# Substitutions in a nanobody against a DUF1364 domain-containing protein

Target, a DUF1364 domain-containing protein: MKIVSKKLRDSARDEECTLQIVGVCNFNWQTTILAHLPDESNGMSTKSDDISACYACHACHDAIDRRNNDALMTGEEREWYMRRAMVRTWRRLIEKGIVNIKGIK

Starting nanobody, numbered sequentially rather than by an antibody scheme: EVQLVESGGGLVQPGGSLRLSCTASGMVTNILGMGWYRQAPGNQRELAATIYSSGNTLYADSVKGRFTISRDKNTVYLQMNSLKPEDTAVYYCHLELPLSPIEGALYWGQGTQVTVSS

The predicted pose of the binder on its target:
Amino acid sequence: MKIVSKKLRDSARDEECTLQIVGVCNFNWQTTILAHLPDESNGMSTKSDDISACYACHACHDAIDRRNNDALMTGEEREWYMRRAMVRTWRRLIEKGIVNIKGIK
Amino acid sequence: EVQLVESGGGLVQPGGSLRLSCTASGMVTNILGMGWYRQAPGNQRELAATIYSSGNTLYADSVKGRFTISRDKNTVYLQMNSLKPEDTAVYYCHLELPLSPIEGALYWGQGTQVTVSS
């Protein structure tokens, strides 16, 4: 089942960028969107699935989409940033009450 | 604990040069990126230059061709040539370390004043 939610996408408004790539992040939360994360592993695509996404400023989103010769980081570093961002975003969604996980706290 | 020791700032005339340095001390391994942001009075802190573990560099458009960032182990250098009054700012060394698979730490220096004035 793909998850598509306007509430998830709208939740990114004015939120802190969760990628915060060193040297790239503009620290301007007004540009933050719910950005879908690319998959480097050749595994199952999560495109258009709103749970495979993170809050990202425009600059970090553009940088993470750069591939191959345009990349700033190694593939391993890129994957590290994306993993961190997804976890940060999920924590924020739970804090905001948009995502509720049964049995916590 | 990671500490950043900055040096090399000062007052220069337009067209002059300065070289900033920043050394990371403490238990520092696997630096993701290291470099300089700058902040002029009344402005937001903005990128000047960053060098990544890949060796790739990122420069602000306003400094391309005039600034050169380089790294030797835990020390980063910013060679600033053809300095202009608009380069006047406090320059902050920064670096990021991965602390775990999902957490990192971003470190900032105390800042070094660079003033370009007649």

All structures and effects described here were computed, and none was measured in an experiment.

## Pro101→Lys

Pro101, in the binder's CDR3, made a backbone hydrogen bond to the target's Trp80. With lysine there, predicted affinity was much lower than for the starting design, which remained the reference. The mutant could not be placed reliably on the target. A positive charge may have been unwelcome so near the target's Arg83.

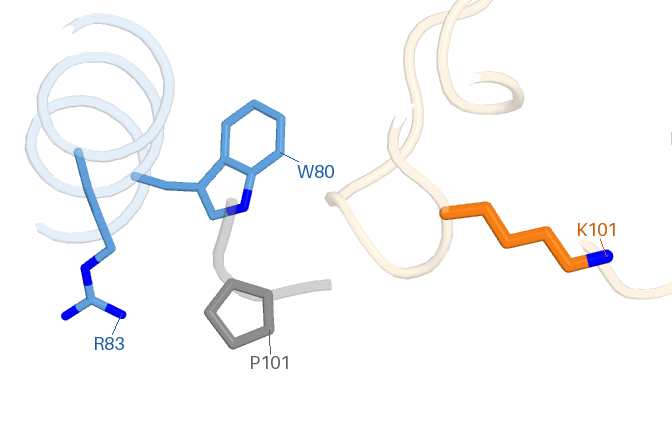
Pro101→Lys laid onto the reference pose near target Trp80 and Arg83, with the old side chain gray, the new one orange and target residues blue. Dashes in these pictures mark polar contacts in a single prediction; only those that persist from model to model count as bonds in the text.

## Leu106→Gly

Leu106 in CDR3 only grazed the target's Val22 and Phe27. The glycine mutant was expected to be a much weaker binder and was dropped. Its binding mode was uncertain, and such light contacts hardly explain the loss. Glycine may have loosened the loop as well as removing hydrophobic cover.

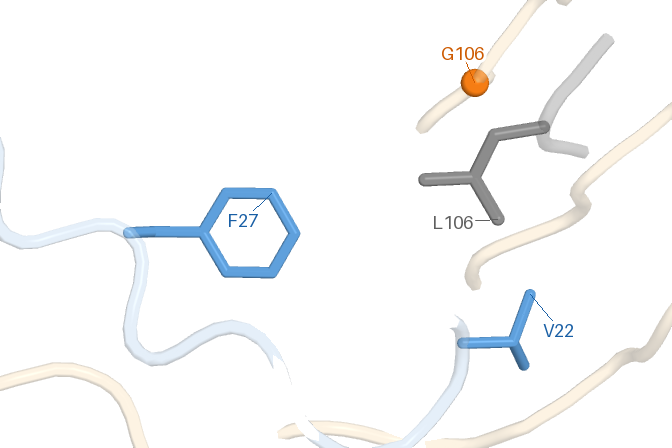
Leu106→Gly beside target Val22 and Phe27.

## Leu32→Tyr, Ser53→Lys and Glu96→Asn

Leu32 in CDR1 lay against the target's Glu77, Trp80 and Tyr81, and Ser53 in CDR2 hydrogen-bonded to Glu77. Glu96 in CDR3 touched target Val22 and Tyr81, hydrogen-bonded to the latter and formed a salt bridge with Arg84.

Replacing all three lowered predicted affinity sharply, and none of the substitutions was kept. No dependable complex emerged, and the loss could not be assigned to any one change.

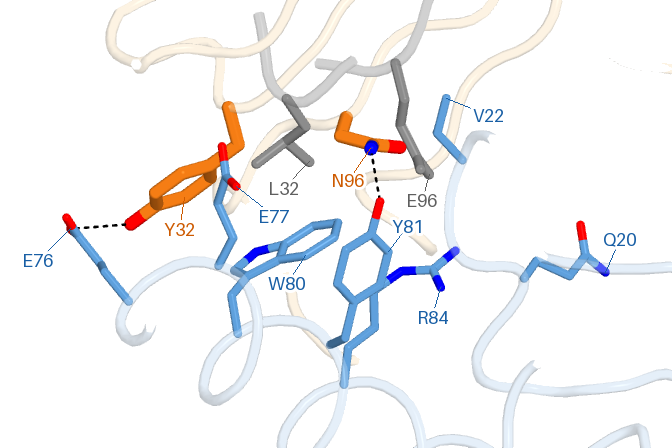
Glu96→Asn and Leu32→Tyr among target Val22, Glu77, Trp80, Tyr81 and Arg84.

## Pro98→Ala

The ring of Pro98 in CDR3 rested on the target's Trp80. Alanine gave a lower predicted affinity, so proline stayed. Ala98 still met Trp80, and the binder's Pro101 gained a backbone hydrogen bond to target Arg83. However, framework Tyr37 lost its hydrogen bond to the target's Cys25 backbone and its contact with Phe27, suggesting that the loop change had shifted the wider fit.

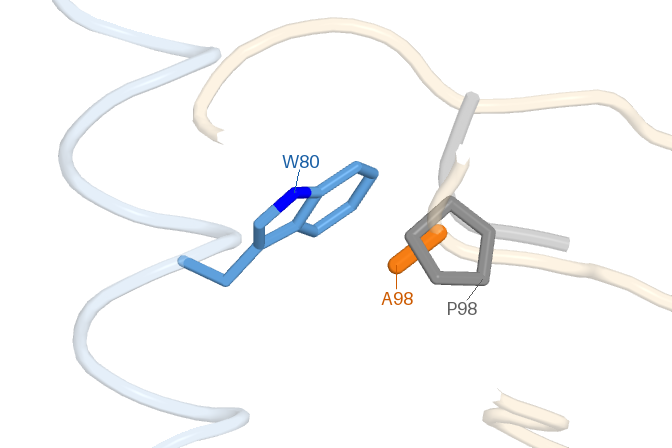
Pro98→Ala next to target Trp80.

## Leu32→Ile, Tyr52→Gln and Pro98→Arg

The binder's Leu32 contacted the target helix at Glu77, Trp80 and Tyr81, and Pro98 also met Trp80. Tyr52 in CDR2 leaned on target Val22 and Leu72 and hydrogen-bonded to the Val22 backbone. This mutant was expected to be a stronger binder and became the reference.

Ile32 now sat against Val22 and Trp80, while Gln52 hydrogen-bonded to the backbones of Val22 and Leu72. Arg98 retained the Trp80 contact and added a salt bridge to target Glu76. Elsewhere, the binder's Leu106 settled onto target Phe27, while its Ser53 and Ser54 lost hydrogen bonds. An amide suits exposed backbone, and arginine can lie along an aromatic ring while reaching an acid, but the individual contributions were not separated.

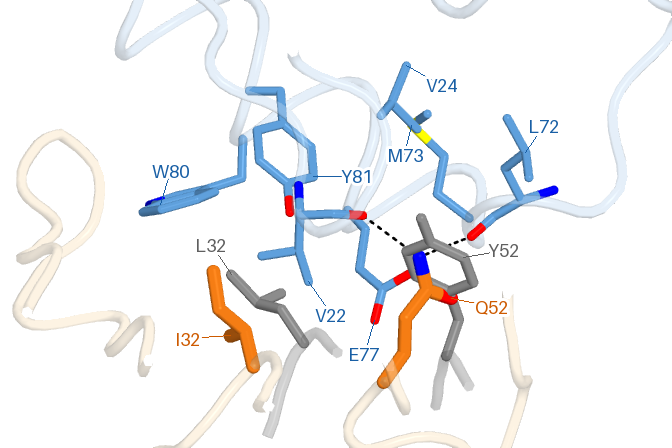
Tyr52→Gln and Leu32→Ile with target Val22, Leu72, Glu77, Trp80 and Tyr81.

## Thr50→Phe

Thr50 in CDR2 sat against the target's Gly23. Predicted affinity fell steeply with phenylalanine, and the reference was unchanged. The model offered no trustworthy pose. Because glycine lets a partner approach the backbone closely, there was probably no room for an aromatic ring.

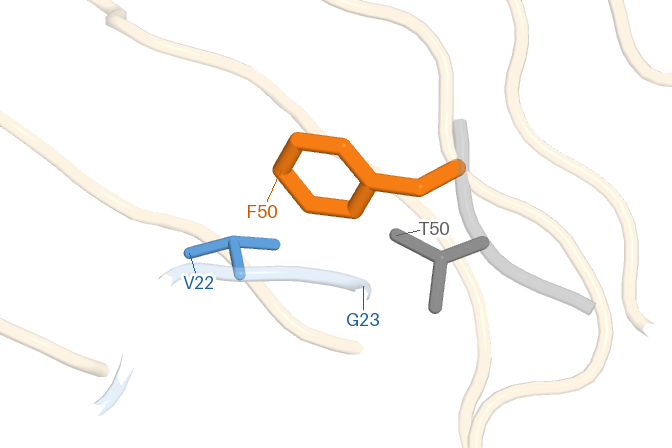
Thr50→Phe facing target Val22 and Gly23.

## Pro101→Ser, Ile102→Phe and Gly104→Ser

In CDR3, Pro101 made a backbone hydrogen bond to target Trp80, Ile102 lay on Arg83 and Val87, and Gly104 brushed Trp80, Arg84 and Arg88. The triple mutant had a much lower predicted affinity and was set aside. Its position on the target was unresolved. Crowding or an altered loop shape could have contributed, though no single substitution could be blamed.

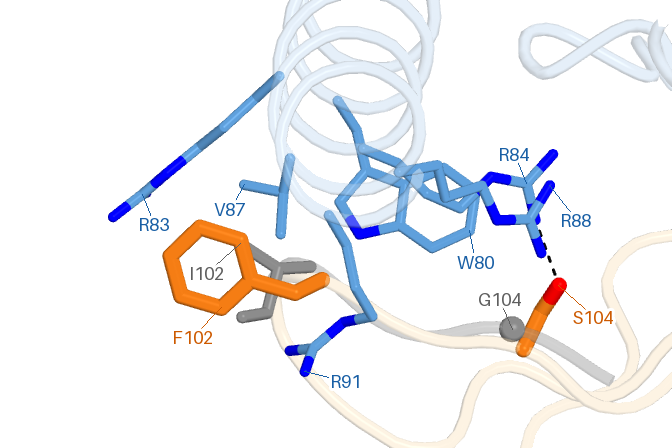
Ile102→Phe and Gly104→Ser near target Trp80, Arg83, Arg84, Val87 and Arg88.

## Asn56→Leu

Asn56 in CDR2 hydrogen-bonded to the backbone of the target's Ala71. Leucine was expected to make a much weaker binder and was not adopted. It touched target Met73, and the binder's Glu96 gained a salt bridge to Arg84, but Gln52 lost its bond to the target's Val22 backbone. A hydrophobic group beside exposed backbone may have unsettled the neighboring part of CDR2.

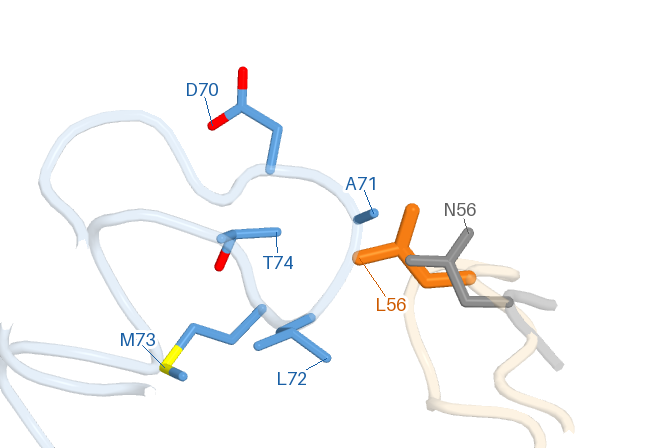
Asn56→Leu beside target residues Asp70 to Thr74.

## Thr50→Ser

This substitution removed a methyl group from the binder's Thr50, which contacted target Gly23. Predicted affinity was lower, and threonine was retained. Serine hardly reached Gly23, and gains elsewhere, including a hydrogen bond from binder Ser53 to target Glu77, did not compensate. Taken with the phenylalanine mutant, this suggested a space that threonine filled closely.

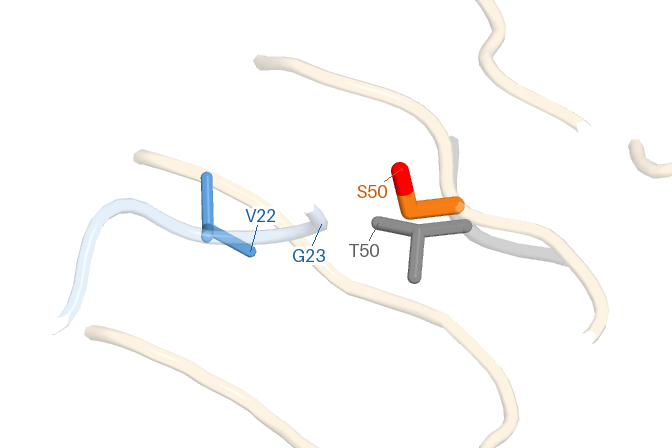
Thr50→Ser facing target Val22 and Gly23.

## Arg98→Ser

The binder's Arg98 paired with target Glu76 and lay against Trp80. The serine mutant's predicted affinity was far lower, so arginine stayed. No reliable pose was found. Serine, short and uncharged, presumably could neither cover the tryptophan nor complement the nearby acid.

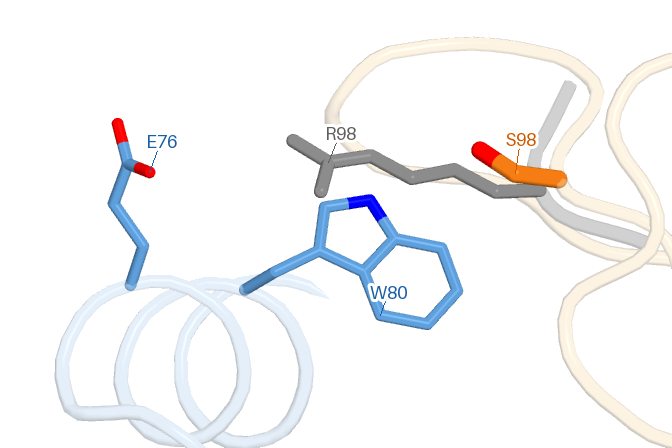
Arg98→Ser with target Glu76 and Trp80.

## Glu103→Phe

Glu103 in CDR3 formed a salt bridge with the target's Arg91. With phenylalanine, the nanobody was expected to be a much weaker binder, and the substitution was rejected. The ring made only glancing contact with target Trp80. It apparently offered little in exchange for a negative charge beside an arginine-rich helix.

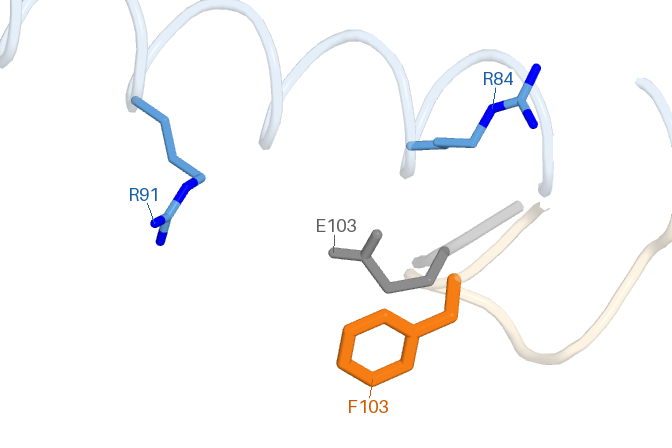
Glu103→Phe near target Arg84 and Arg91.

## Gly33→Ile

Gly33 in CDR1 lightly touched the target's Val22. Isoleucine brought a large drop in predicted affinity and was discarded. The complex could not be modelled with confidence. A branched side chain may have collided with the target loop or with the binder's own neighboring residues.

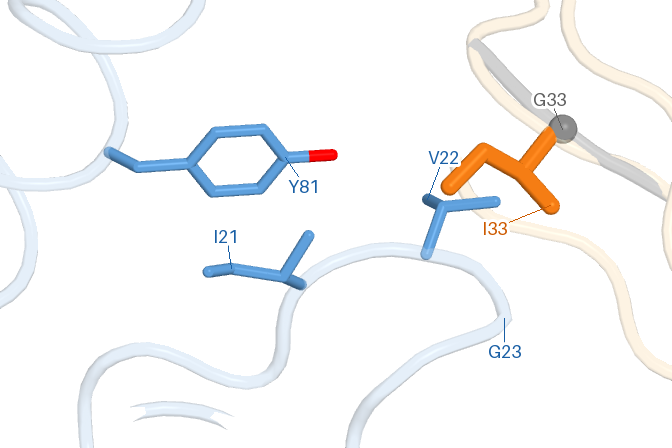
Gly33→Ile laid onto the reference pose near target Ile21, Val22, Gly23 and Tyr81.

## Glu96→Leu

In the current reference, the binder's Glu96 contacted target Val22 but lacked the polar bonds it had made in the starting design. Predicted affinity was higher with leucine, and this mutant became the reference.

Leu96 nestled against Val22, Trp80 and Tyr81, and the binder's Ile32 gained contact with Glu77 and Tyr81. Its Gln44, Gln52 and Asn56 lost hydrogen bonds to the target. Burying a carboxylate without a steady partner is costly, so filling this hydrophobic patch with leucine probably outweighed those losses.

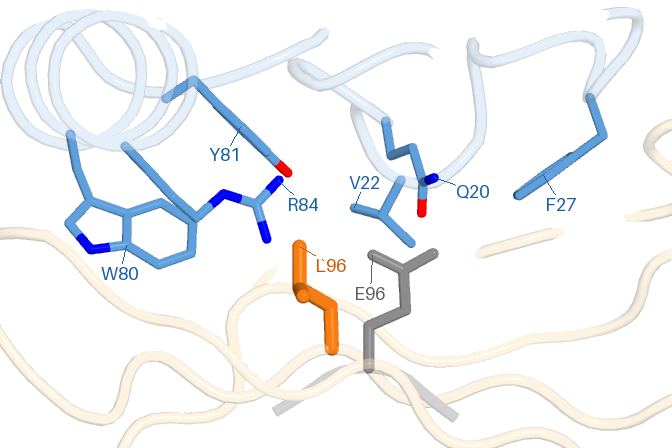
Glu96→Leu among target Val22, Trp80, Tyr81 and Arg84.

## Leu106→Tyr

The binder's Leu106 now rested on target Phe27. The tyrosine mutant was expected to be a stronger binder and took over as the reference. Tyr106 kept the Phe27 contact and also reached Gln20, while binder Gln52 recovered its hydrogen bond to the Leu72 backbone. The larger ring likely covered more of the target loop, consistent with the earlier loss on changing to glycine.

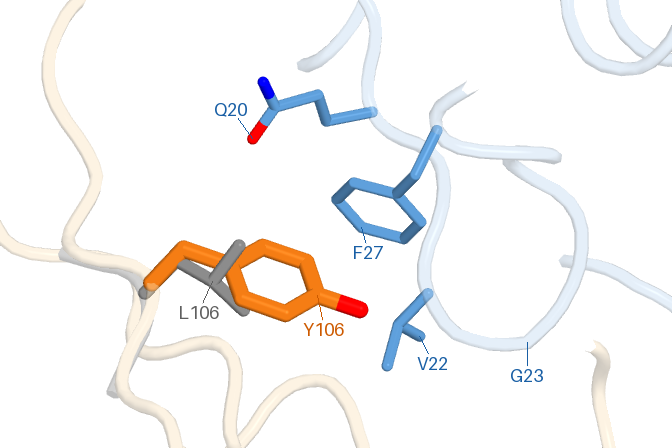
Leu106→Tyr beside target Gln20, Val22, Gly23 and Phe27.

## Arg98→Lys

Arg98 in the binder still formed its salt bridge with target Glu76 and lay on Trp80. Lysine left predicted affinity about the same, and the reference kept arginine. Lys98 contacted Trp80 without making the salt bridge. That particular bond therefore seemed dispensable, provided a long, positively charged side chain remained against the ring.

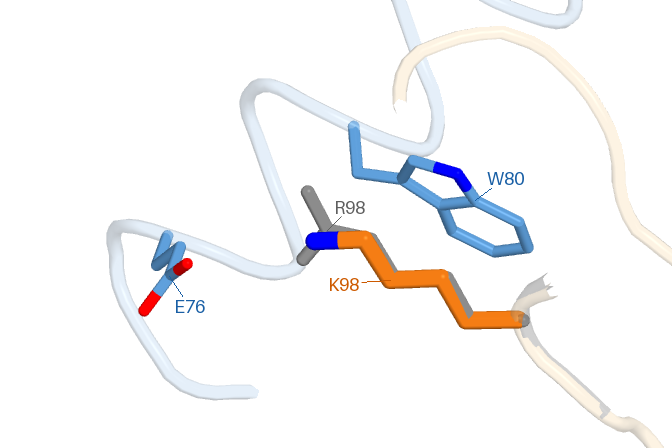
Arg98→Lys with target Glu76 and Trp80.

## Leu96→Asn

The binder's Leu96 touched target Val22, Trp80 and Tyr81. Asparagine gave a much lower predicted affinity and was not kept. Of those contacts it retained only Val22, and the binder's Ile32 and Tyr37 also lost some packing. Since asparagine is close to leucine in size, its polarity was the likely problem.

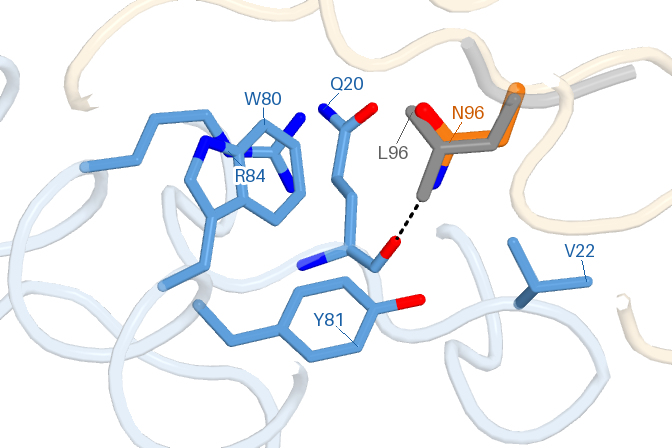
Leu96→Asn among target Val22, Trp80 and Tyr81.

## Leu96→Val

Valine shortened the same binder side chain, which in the reference spanned target Val22, Trp80 and Tyr81. This mutant was expected to be a weaker binder, so leucine remained. Val96 reached only Val22. The binder's Tyr106 gained hydrogen bonds to the target backbone at Leu19 and Gln20, but its Tyr37 and Thr50 no longer packed against Gly23. Hydrophobic character seemed to limit the loss, while leucine's length was apparently needed to reach the aromatic rings.

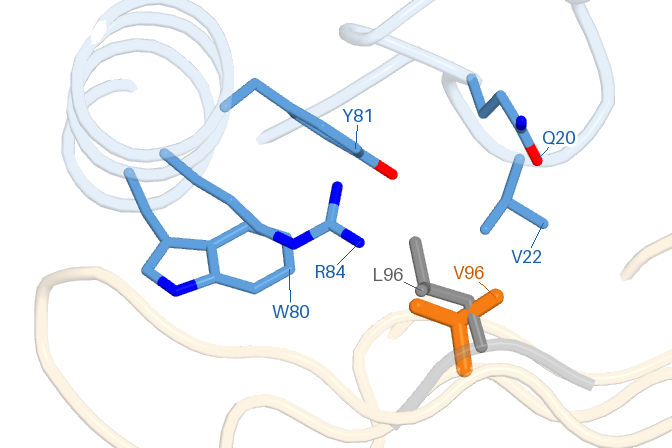
Leu96→Val among target Val22, Trp80 and Tyr81.

## Pro101→Trp

In this reference, the binder's Pro101 only skimmed target Trp80 and Arg83. Predicted affinity was essentially unchanged with tryptophan, and proline was retained. Trp101 lay against Arg83 and made a backbone hydrogen bond to it, while binder Ile102 lost its own Arg83 contact, so the changes may have cancelled. Tolerance of so large a residue suggested that lysine's earlier penalty came more from charge than from size.

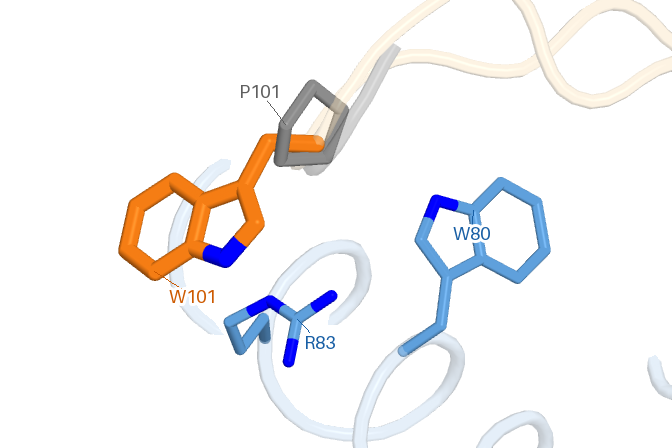
Pro101→Trp near target Trp80 and Arg83.

## The final design and what the target favors

The best design carried Leu32→Ile, Tyr52→Gln, Glu96→Leu, Pro98→Arg and Leu106→Tyr. Its predicted affinity was much higher than that of the starting nanobody, and its interface was modelled with confidence.

Final sequence: EVQLVESGGGLVQPGGSLRLSCTASGMVTNIIGMGWYRQAPGNQRELAATIQSSGNTLYADSVKGRFTISRDKNTVYLQMNSLKPEDTAVYYCHLLLRLSPIEGAYYWGQGTQVTVSS

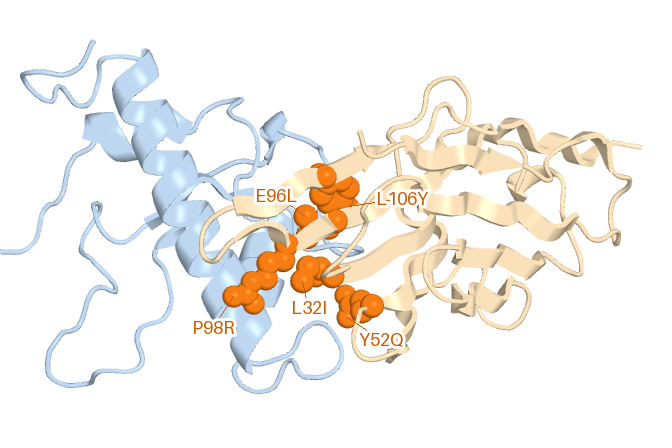
The whole final complex, with the target pale blue, the binder pale orange and side chains that differ from the start as orange spheres.

The predictions favored a hydrophobic center against the target's Val22, Trp80 and Tyr81. Leucine at binder position 96 served best among the residues tried, and tyrosine at 106 extended the cover to target Gln20 and Phe27. Position 98 favored a long, positive side chain on target Trp80 near Glu76, and position 103 an acid facing Arg91.

Against the target's loops, the predictions favored small or polar binder residues: glycine at 33, threonine at 50 and asparagine at 56. Ile32 and Gln52 fitted this interface too, although neither was tested alone.

The changes to avoid, by these predictions, were added bulk at binder positions 33 or 50, trimming at 50, 98 or 106, a polar or shorter residue at 96, hydrophobic replacements at 56 or 103, and lysine at 101 beside the target's arginines.